# Minibinder substitutions against GINS protein PSF3

The target is DNA replication complex GINS protein PSF3 from Mucorales.

Target sequence: MENDEYYDIDSILAEHTKLPCIFLHDVDAEANVQGDDSIIRANTRIELPYWMAKTLAQFTLPNGEKLLTVEIPKTYGRRVRNALAASALNVDFRVLCPYFYTFGTKLVELVMDEDLAPTLSEAFKTRLKEIMDFSQSGVNVVGQDFLQKLDETENECNAEGRTTQQ

Starting minibinder: NEEELRYFRRLEFLIDSIYREIERKAVEFFSSNDDASEEEEEEFERDIRRLRRLLLRNLRRFRAILIRRLAQ

Predicted structure:
Amino acid sequence: MENDEYYDIDSILAEHTKLPCIFLHDVDAEANVQGDDSIIRANTRIELPYWMAKTLAQFTLPNGEKLLTVEIPKTYGRRVRNALAASALNVDFRVLCPYFYTFGTKLVELVMDEDLAPTLSEAFKTRLKEIMDFSQSGVNVVGQDFLQKLDETENECNAEGRTTQQ
Amino acid sequence: NEEELRYFRRLEFLIDSIYREIERKAVEFFSSNDDASEEEEEEFERDIRRLRRLLLRNLRRFRAILIRRLAQ
């Protein structure tokens, strides 16, 4: 029911996003997801869409071992996390990743990174507070630089805030 | 077998094509419809719902074949 009635187009499109994956075992040509007839060698790094990476990451070989591991993409890497910690409002999500929160939430479910969820939560709270402060001032002319850096979730929050205030 | 491999490649291509069609319809709708009518919004939602159902069906098929081939 929830999957059939409640869905967001941003969530769907986020699943087309490519992720860096490392195969832990050789993959025969018959199962080669790159579409050629060659063997994928162990320790090969391949960019795969989320919908494919999710399936492969959940797959357990008959011997109980994992087939691949998903790496943290640069979008959520150390450099971005340091930038968010230093100045959350200055990170340009429109350029970096318009689906930053939507895709980040999906990535939390897929990778083993204890700090990702808190990083997303803290960034969202900080930036949302600023969005709400500008909405309460009536016209968001002063905040135009920041408002041009929002991801799509933040843009929706901004639109709701302006509608509610009016 | 070769027929199944050909079908597997077709599914991969089809899934990618469905994502692109969803994106194309979204870009078209939001860039040209500042004043979308209620009818236009309903049609868009129906189209996206249809494409999503087709996507999920093909994802399920792709996963089943991939898992079977990886288990061999």

All structures and binding effects described here were computed, and none were measured.

## Design 1: Y19->H

Y19->H was predicted to bind far worse than the start. On the binder's first helix, Y19 had lain against target I12, E15, H16 and W51. The variant could not be placed reliably, perhaps because the smaller, more polar ring could not cover that patch.

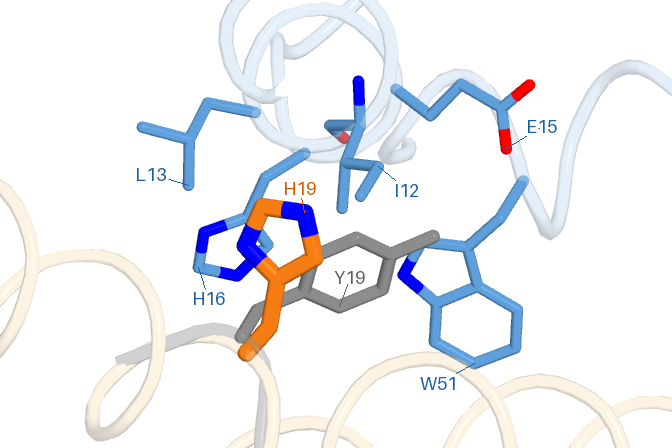
Y19->H overlaid on the earlier pose near target I12, E15, H16 and W51, with the old side chain gray, the new one orange and target residues blue. Throughout, dashed lines are the polar contacts of just the one model drawn; a bond that most other predictions lack is treated as absent in the text.

## Design 2: R63->F

R63->F ranked higher and became the current lead. On the second helix, arginine had contacted only target T55, whereas phenylalanine also reached W51 and M52. Those largely nonpolar side chains probably suited an aromatic ring better than a charged group. Binder Y19 also gained a hydrogen bond to target E15.

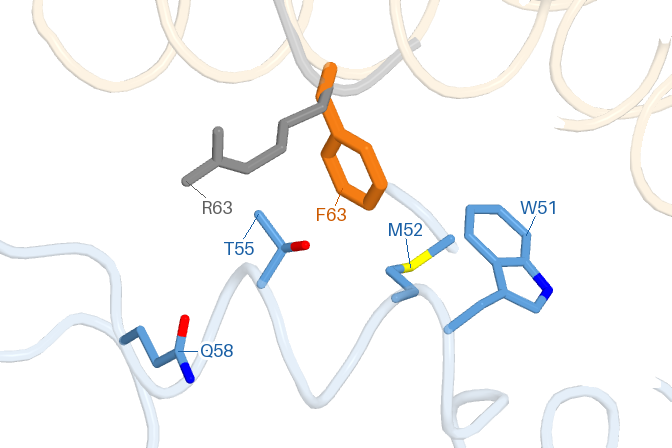
R63->F beside target W51, M52, T55 and Q58.

## Design 3: E23->F

Computed binding went down sharply with E23->F. Both side chains rested against target L13 from the first helix, so the contacts did not explain the drop.

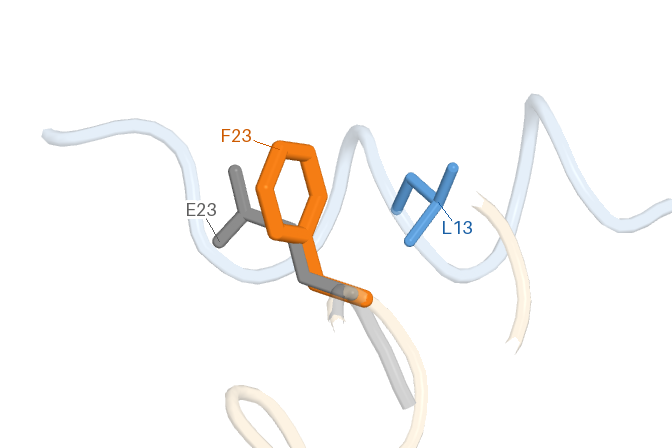
E23->F beside target L13.

## Design 4: I22->K / R69->Y

This pair ranked far lower than the current lead. Lysine still met target I12, but brought a charge to a hydrophobic contact. Near the end of the second helix, tyrosine touched target E30 and A31 but lost arginine's hydrogen bond to the E30 backbone. Either substitution could have been responsible.

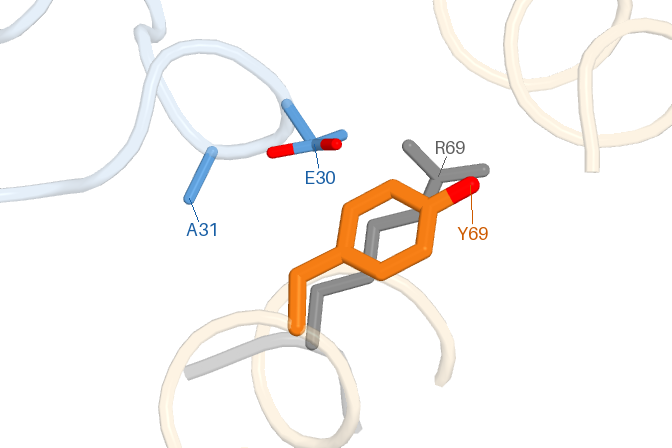
R69->Y beside target E30 and A31.

## Design 5: F8->L

F8->L left predicted binding about the same. Early in the first helix, phenylalanine had only grazed target E30, and leucine made no lasting contact, suggesting the ring had contributed little.

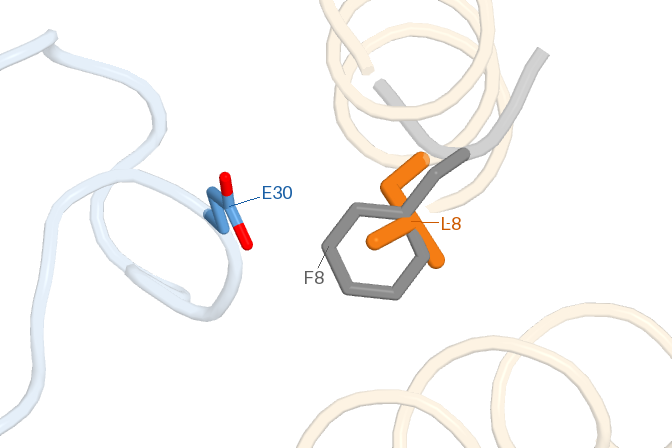
F8->L near target E30.

## Design 6: I22->K / F63->H

Together these were expected to hurt binding badly, and no dependable binding arrangement emerged. Binder I22 had contacted target I12, while F63 had covered target W51, M52 and T55. Making both positions more polar plausibly weakened hydrophobic packing, though their effects could not be separated.

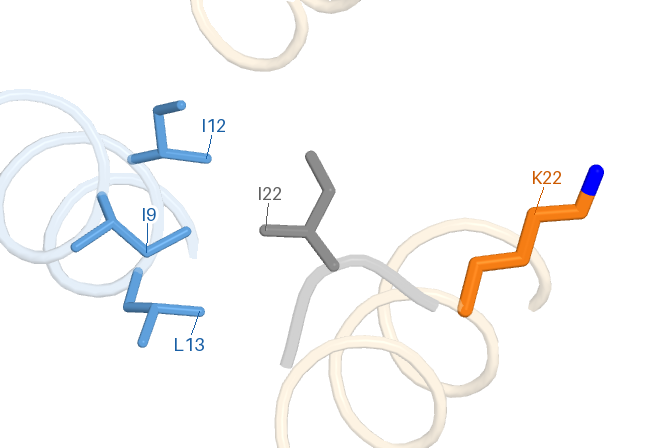
I22->K overlaid on the earlier pose near target I9, I12 and L13.

## Design 7: N1->S / Y19->V

The combination was predicted to diminish binding greatly, and its placement was uncertain. The binder's terminal N1 had no lasting target contact, while Y19 had spanned target I12, E15, H16 and W51 and hydrogen-bonded to E15. That made the short valine the likelier cause.

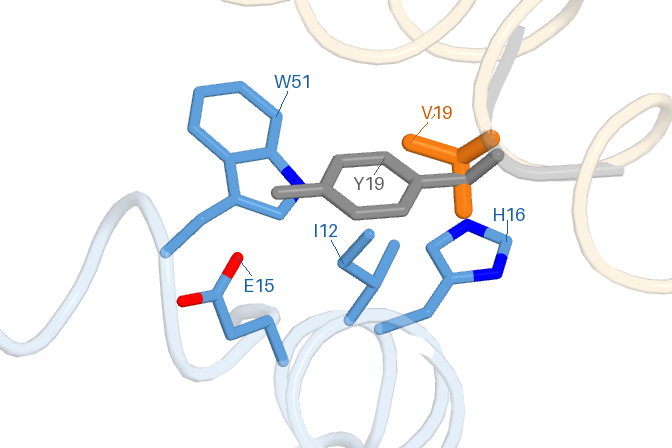
Y19->V overlaid on the earlier pose near target I12, E15, H16 and W51.

## Design 8: F30->Y / L59->R

This pair was predicted to boost binding and became the current lead, retaining F63. On the second helix, arginine kept leucine's contact with target W51 and added a salt bridge to target E15, as its long stem and charged tip allow. On the first helix, Y30 brushed target I9, where phenylalanine had made no lasting contact. Neither substitution was tested alone, so the gain belonged to the pair.

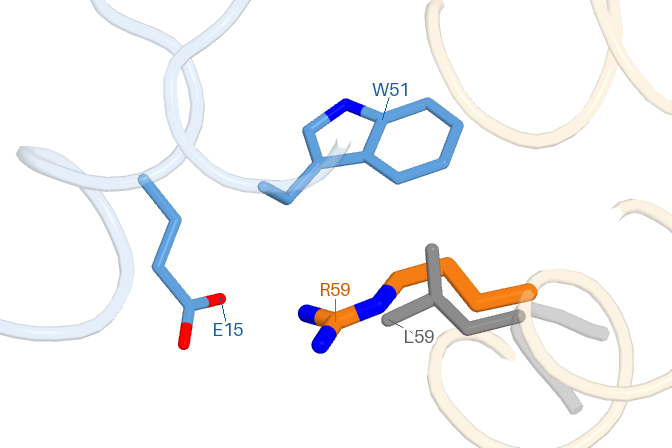
L59->R beside target E15 and W51.

## Design 9: A26->P / F63->I

These substitutions ranked lower than the current lead. Proline lost alanine's contact with target I9 and may have strained the first helix, since it lacks a backbone NH. Isoleucine still reached target W51, M52 and T55, but the binder's hydrogen bonds to target E15, H16 and the D36 backbone disappeared.

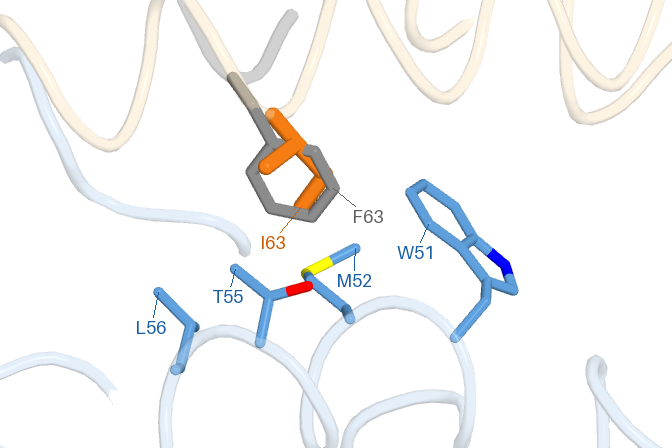
F63->I beside target W51, M52, T55 and L56.

## Design 10: I15->E

I15->E was predicted to bind worse. Isoleucine had leaned on target W51 from the first helix, and glutamate kept that contact while hydrogen-bonding to W51 and H16. However, the hydrogen bonds from binder D16 to target H16 and binder Y19 to target E15 were lost. The cost of partly burying a charge may have outweighed the new bonds.

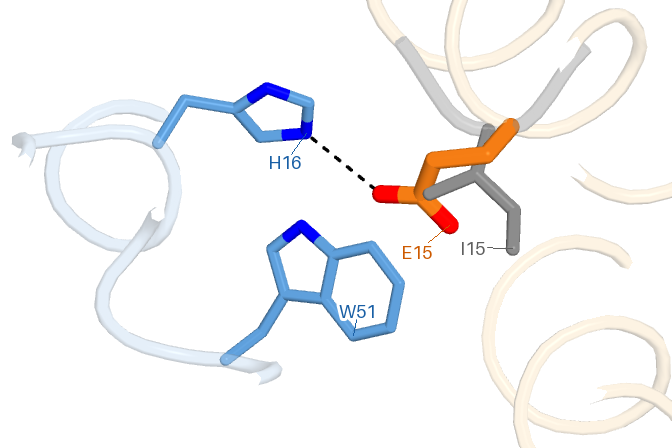
I15->E beside target H16 and W51.

## Design 11: R59->L / F63->Q

Computed binding fell steeply for this pair. Leucine stayed against target W51 but could not form the salt bridge to target E15. Glutamine hydrogen-bonded to target T55 while giving up W51 and M52. Since the earlier lead had tolerated L59, losing the ring at 63 seemed the larger problem.

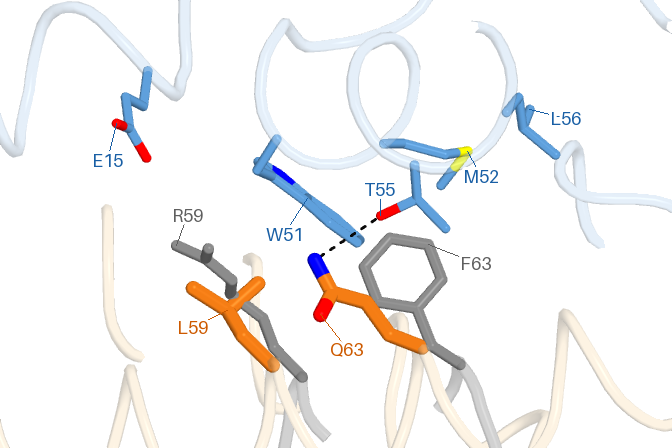
R59->L and F63->Q among target E15, W51, M52, T55 and L56.

## Design 12: N1->S

On its own, N1->S ranked level with the current lead. Neither terminal residue held a contact with the target, which supported the suspicion that valine had caused the drop in design 7.

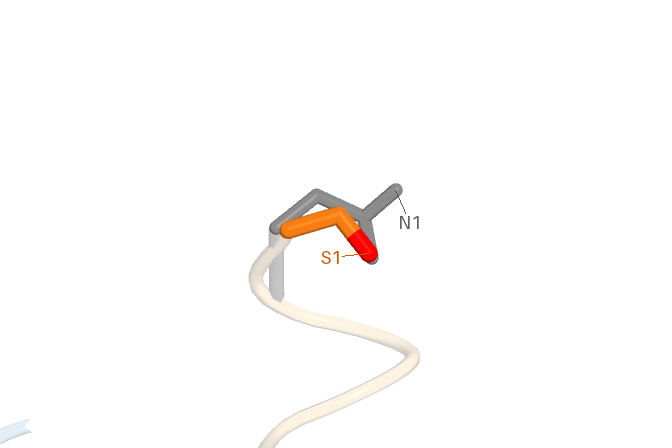
N1->S, with no target residue close enough to draw.

## Design 13: E45->R

E45->R was expected to make little difference to binding. Glutamate on the second helix had touched target Y7, and arginine did not. Binder F44 picked up target I9 as A26 let go of it, suggesting that contacts in this region could be traded.

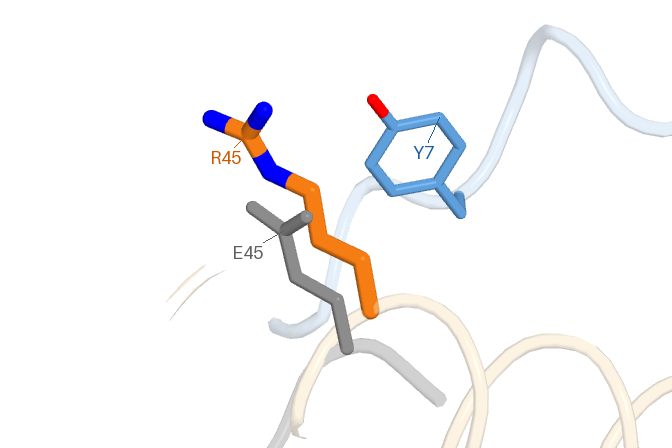
E45->R near target Y7.

## Design 14: D16->Q / F63->R

This design was predicted to bind much worse. Glutamine on the first helix only skimmed target H16, losing aspartate's hydrogen bond. Arginine at 63 reached target W51 and T55 but not M52. That reversal fitted design 2, although D16->Q may have added to the loss.

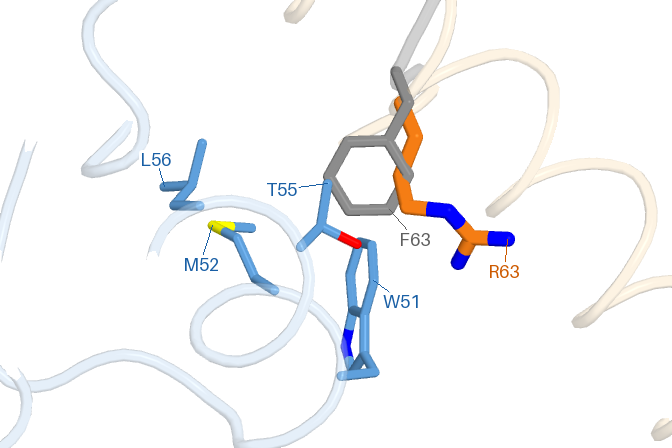
F63->R beside target W51, M52, T55 and L56.

## Design 15: R59->S / F62->S

The two serines ranked far lower, with no trustworthy model of the complex. On the second helix, R59 had engaged target E15 and W51, and F62 had covered target W51 and M52. Two small polar side chains probably left too much of that surface uncovered.

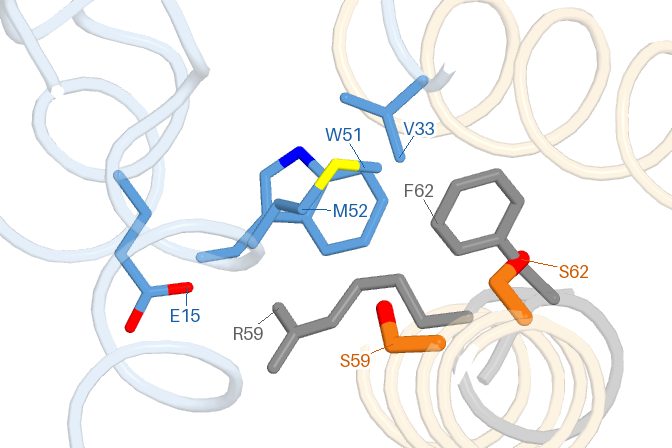
R59->S and F62->S near target E15, V33, W51 and M52.

## Design 16: L5->I / A71->I

Predicted binding was essentially unchanged by this pair. At opposite ends of the binder, I5 loosened leucine's contact with target E30, while I71 met target P62 more fully than alanine had. The effects may have been minor or may have cancelled.

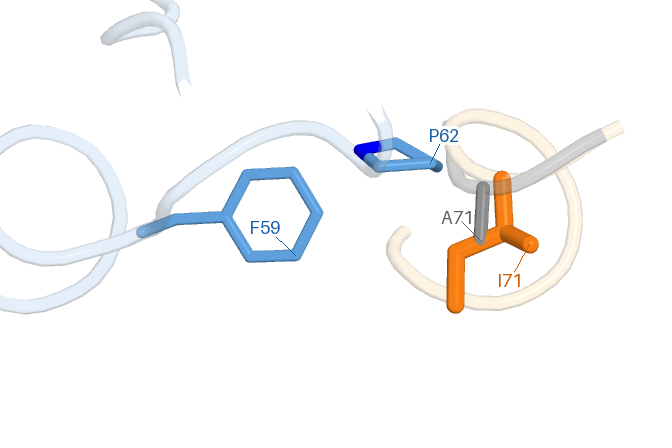
A71->I beside target F59 and P62.

## Design 17: Y19->V

Y19->V alone was expected to hurt binding. Valine reached only target H16, giving up I12, W51 and the hydrogen bond to E15. The drop was milder than in design 7, which had a different parent. As with histidine, the replacement appeared too short to do tyrosine's job.

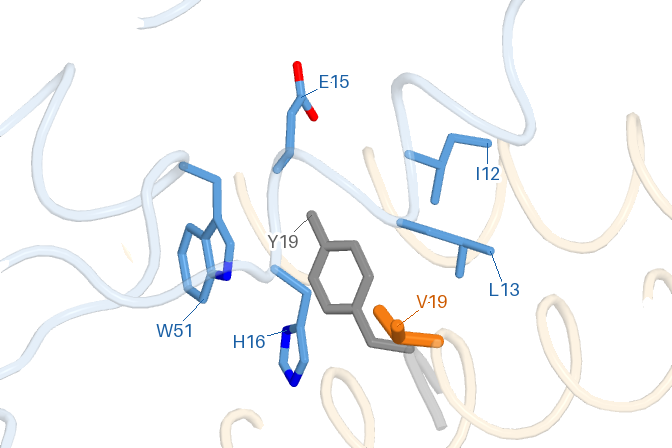
Y19->V near target I12, L13, E15, H16 and W51.

## Design 18: R20->Q / A26->G

Computed binding held roughly steady with these first-helix substitutions. Glutamine lost arginine's contact with target H16, and glycine scarcely reached target I9. Binder I22 gained contact with I9, which may have compensated.

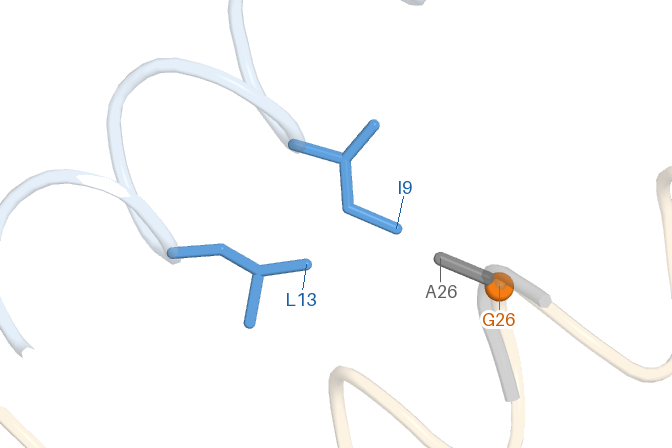
A26->G near target I9 and L13.

## Design 19: F8->Y / R59->Q

This pair ranked about the same as the current lead. Tyrosine made only glancing contacts with the target loop from E30 to V33. Glutamine stayed against target W51 without the salt bridge to target E15, suggesting that the bridge was dispensable, at least alongside Y8.

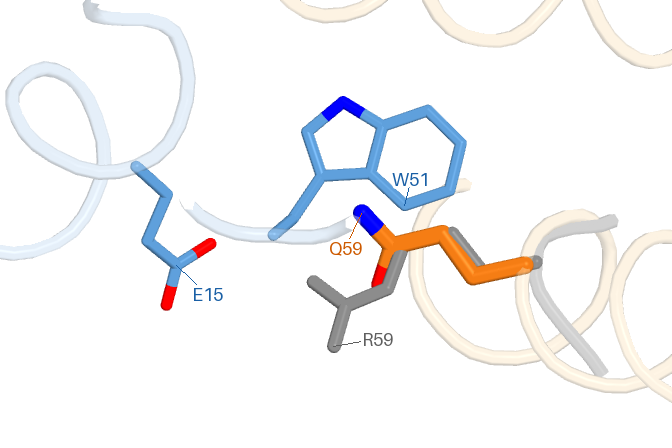
R59->Q beside target E15 and W51.

## What the target wanted

The best was design 8, carrying F30->Y / L59->R / R63->F. It ranked far higher than the start, and its modelled interface was confident.

Final sequence: NEEELRYFRRLEFLIDSIYREIERKAVEFYSSNDDASEEEEEEFERDIRRLRRLLLRNRRRFFAILIRRLAQ

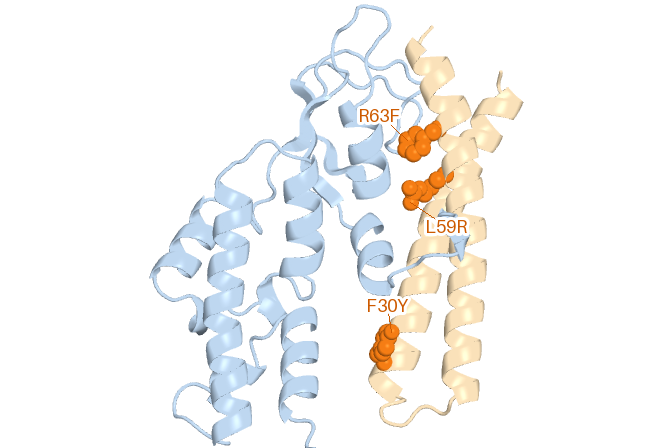
The final complex, with the target pale blue, the binder pale orange and side chains that differ from the start as orange spheres.

The predictions favored hydrophobic cover around target W51 and M52, supplied by binder I15, F62 and F63. Phenylalanine at 63 was the only isolated gain. They also favored tyrosine at 19, spanning target I12, E15, H16 and W51. Position 59 seemed to need a side chain long enough to reach W51, with a positive charge optional.

With less direct evidence, they favored keeping binder I22 against target I12 and L13, D16 hydrogen-bonded to target H16, and R69 bonded to the target E30 backbone. Binder R9 bonded to the target loop, and L66, I67 and L70 covered target L56, F59 and L67, but these positions went untested. Positions 1, 8 and 45 tolerated the substitutions tried.

The predictions argued against smaller residues at 19, glutamate at 15, phenylalanine at 23 and polar side chains at 63. Lysine at 22, proline at 26 and serines at 59 and 62 also looked worth avoiding, though each was seen only in combination.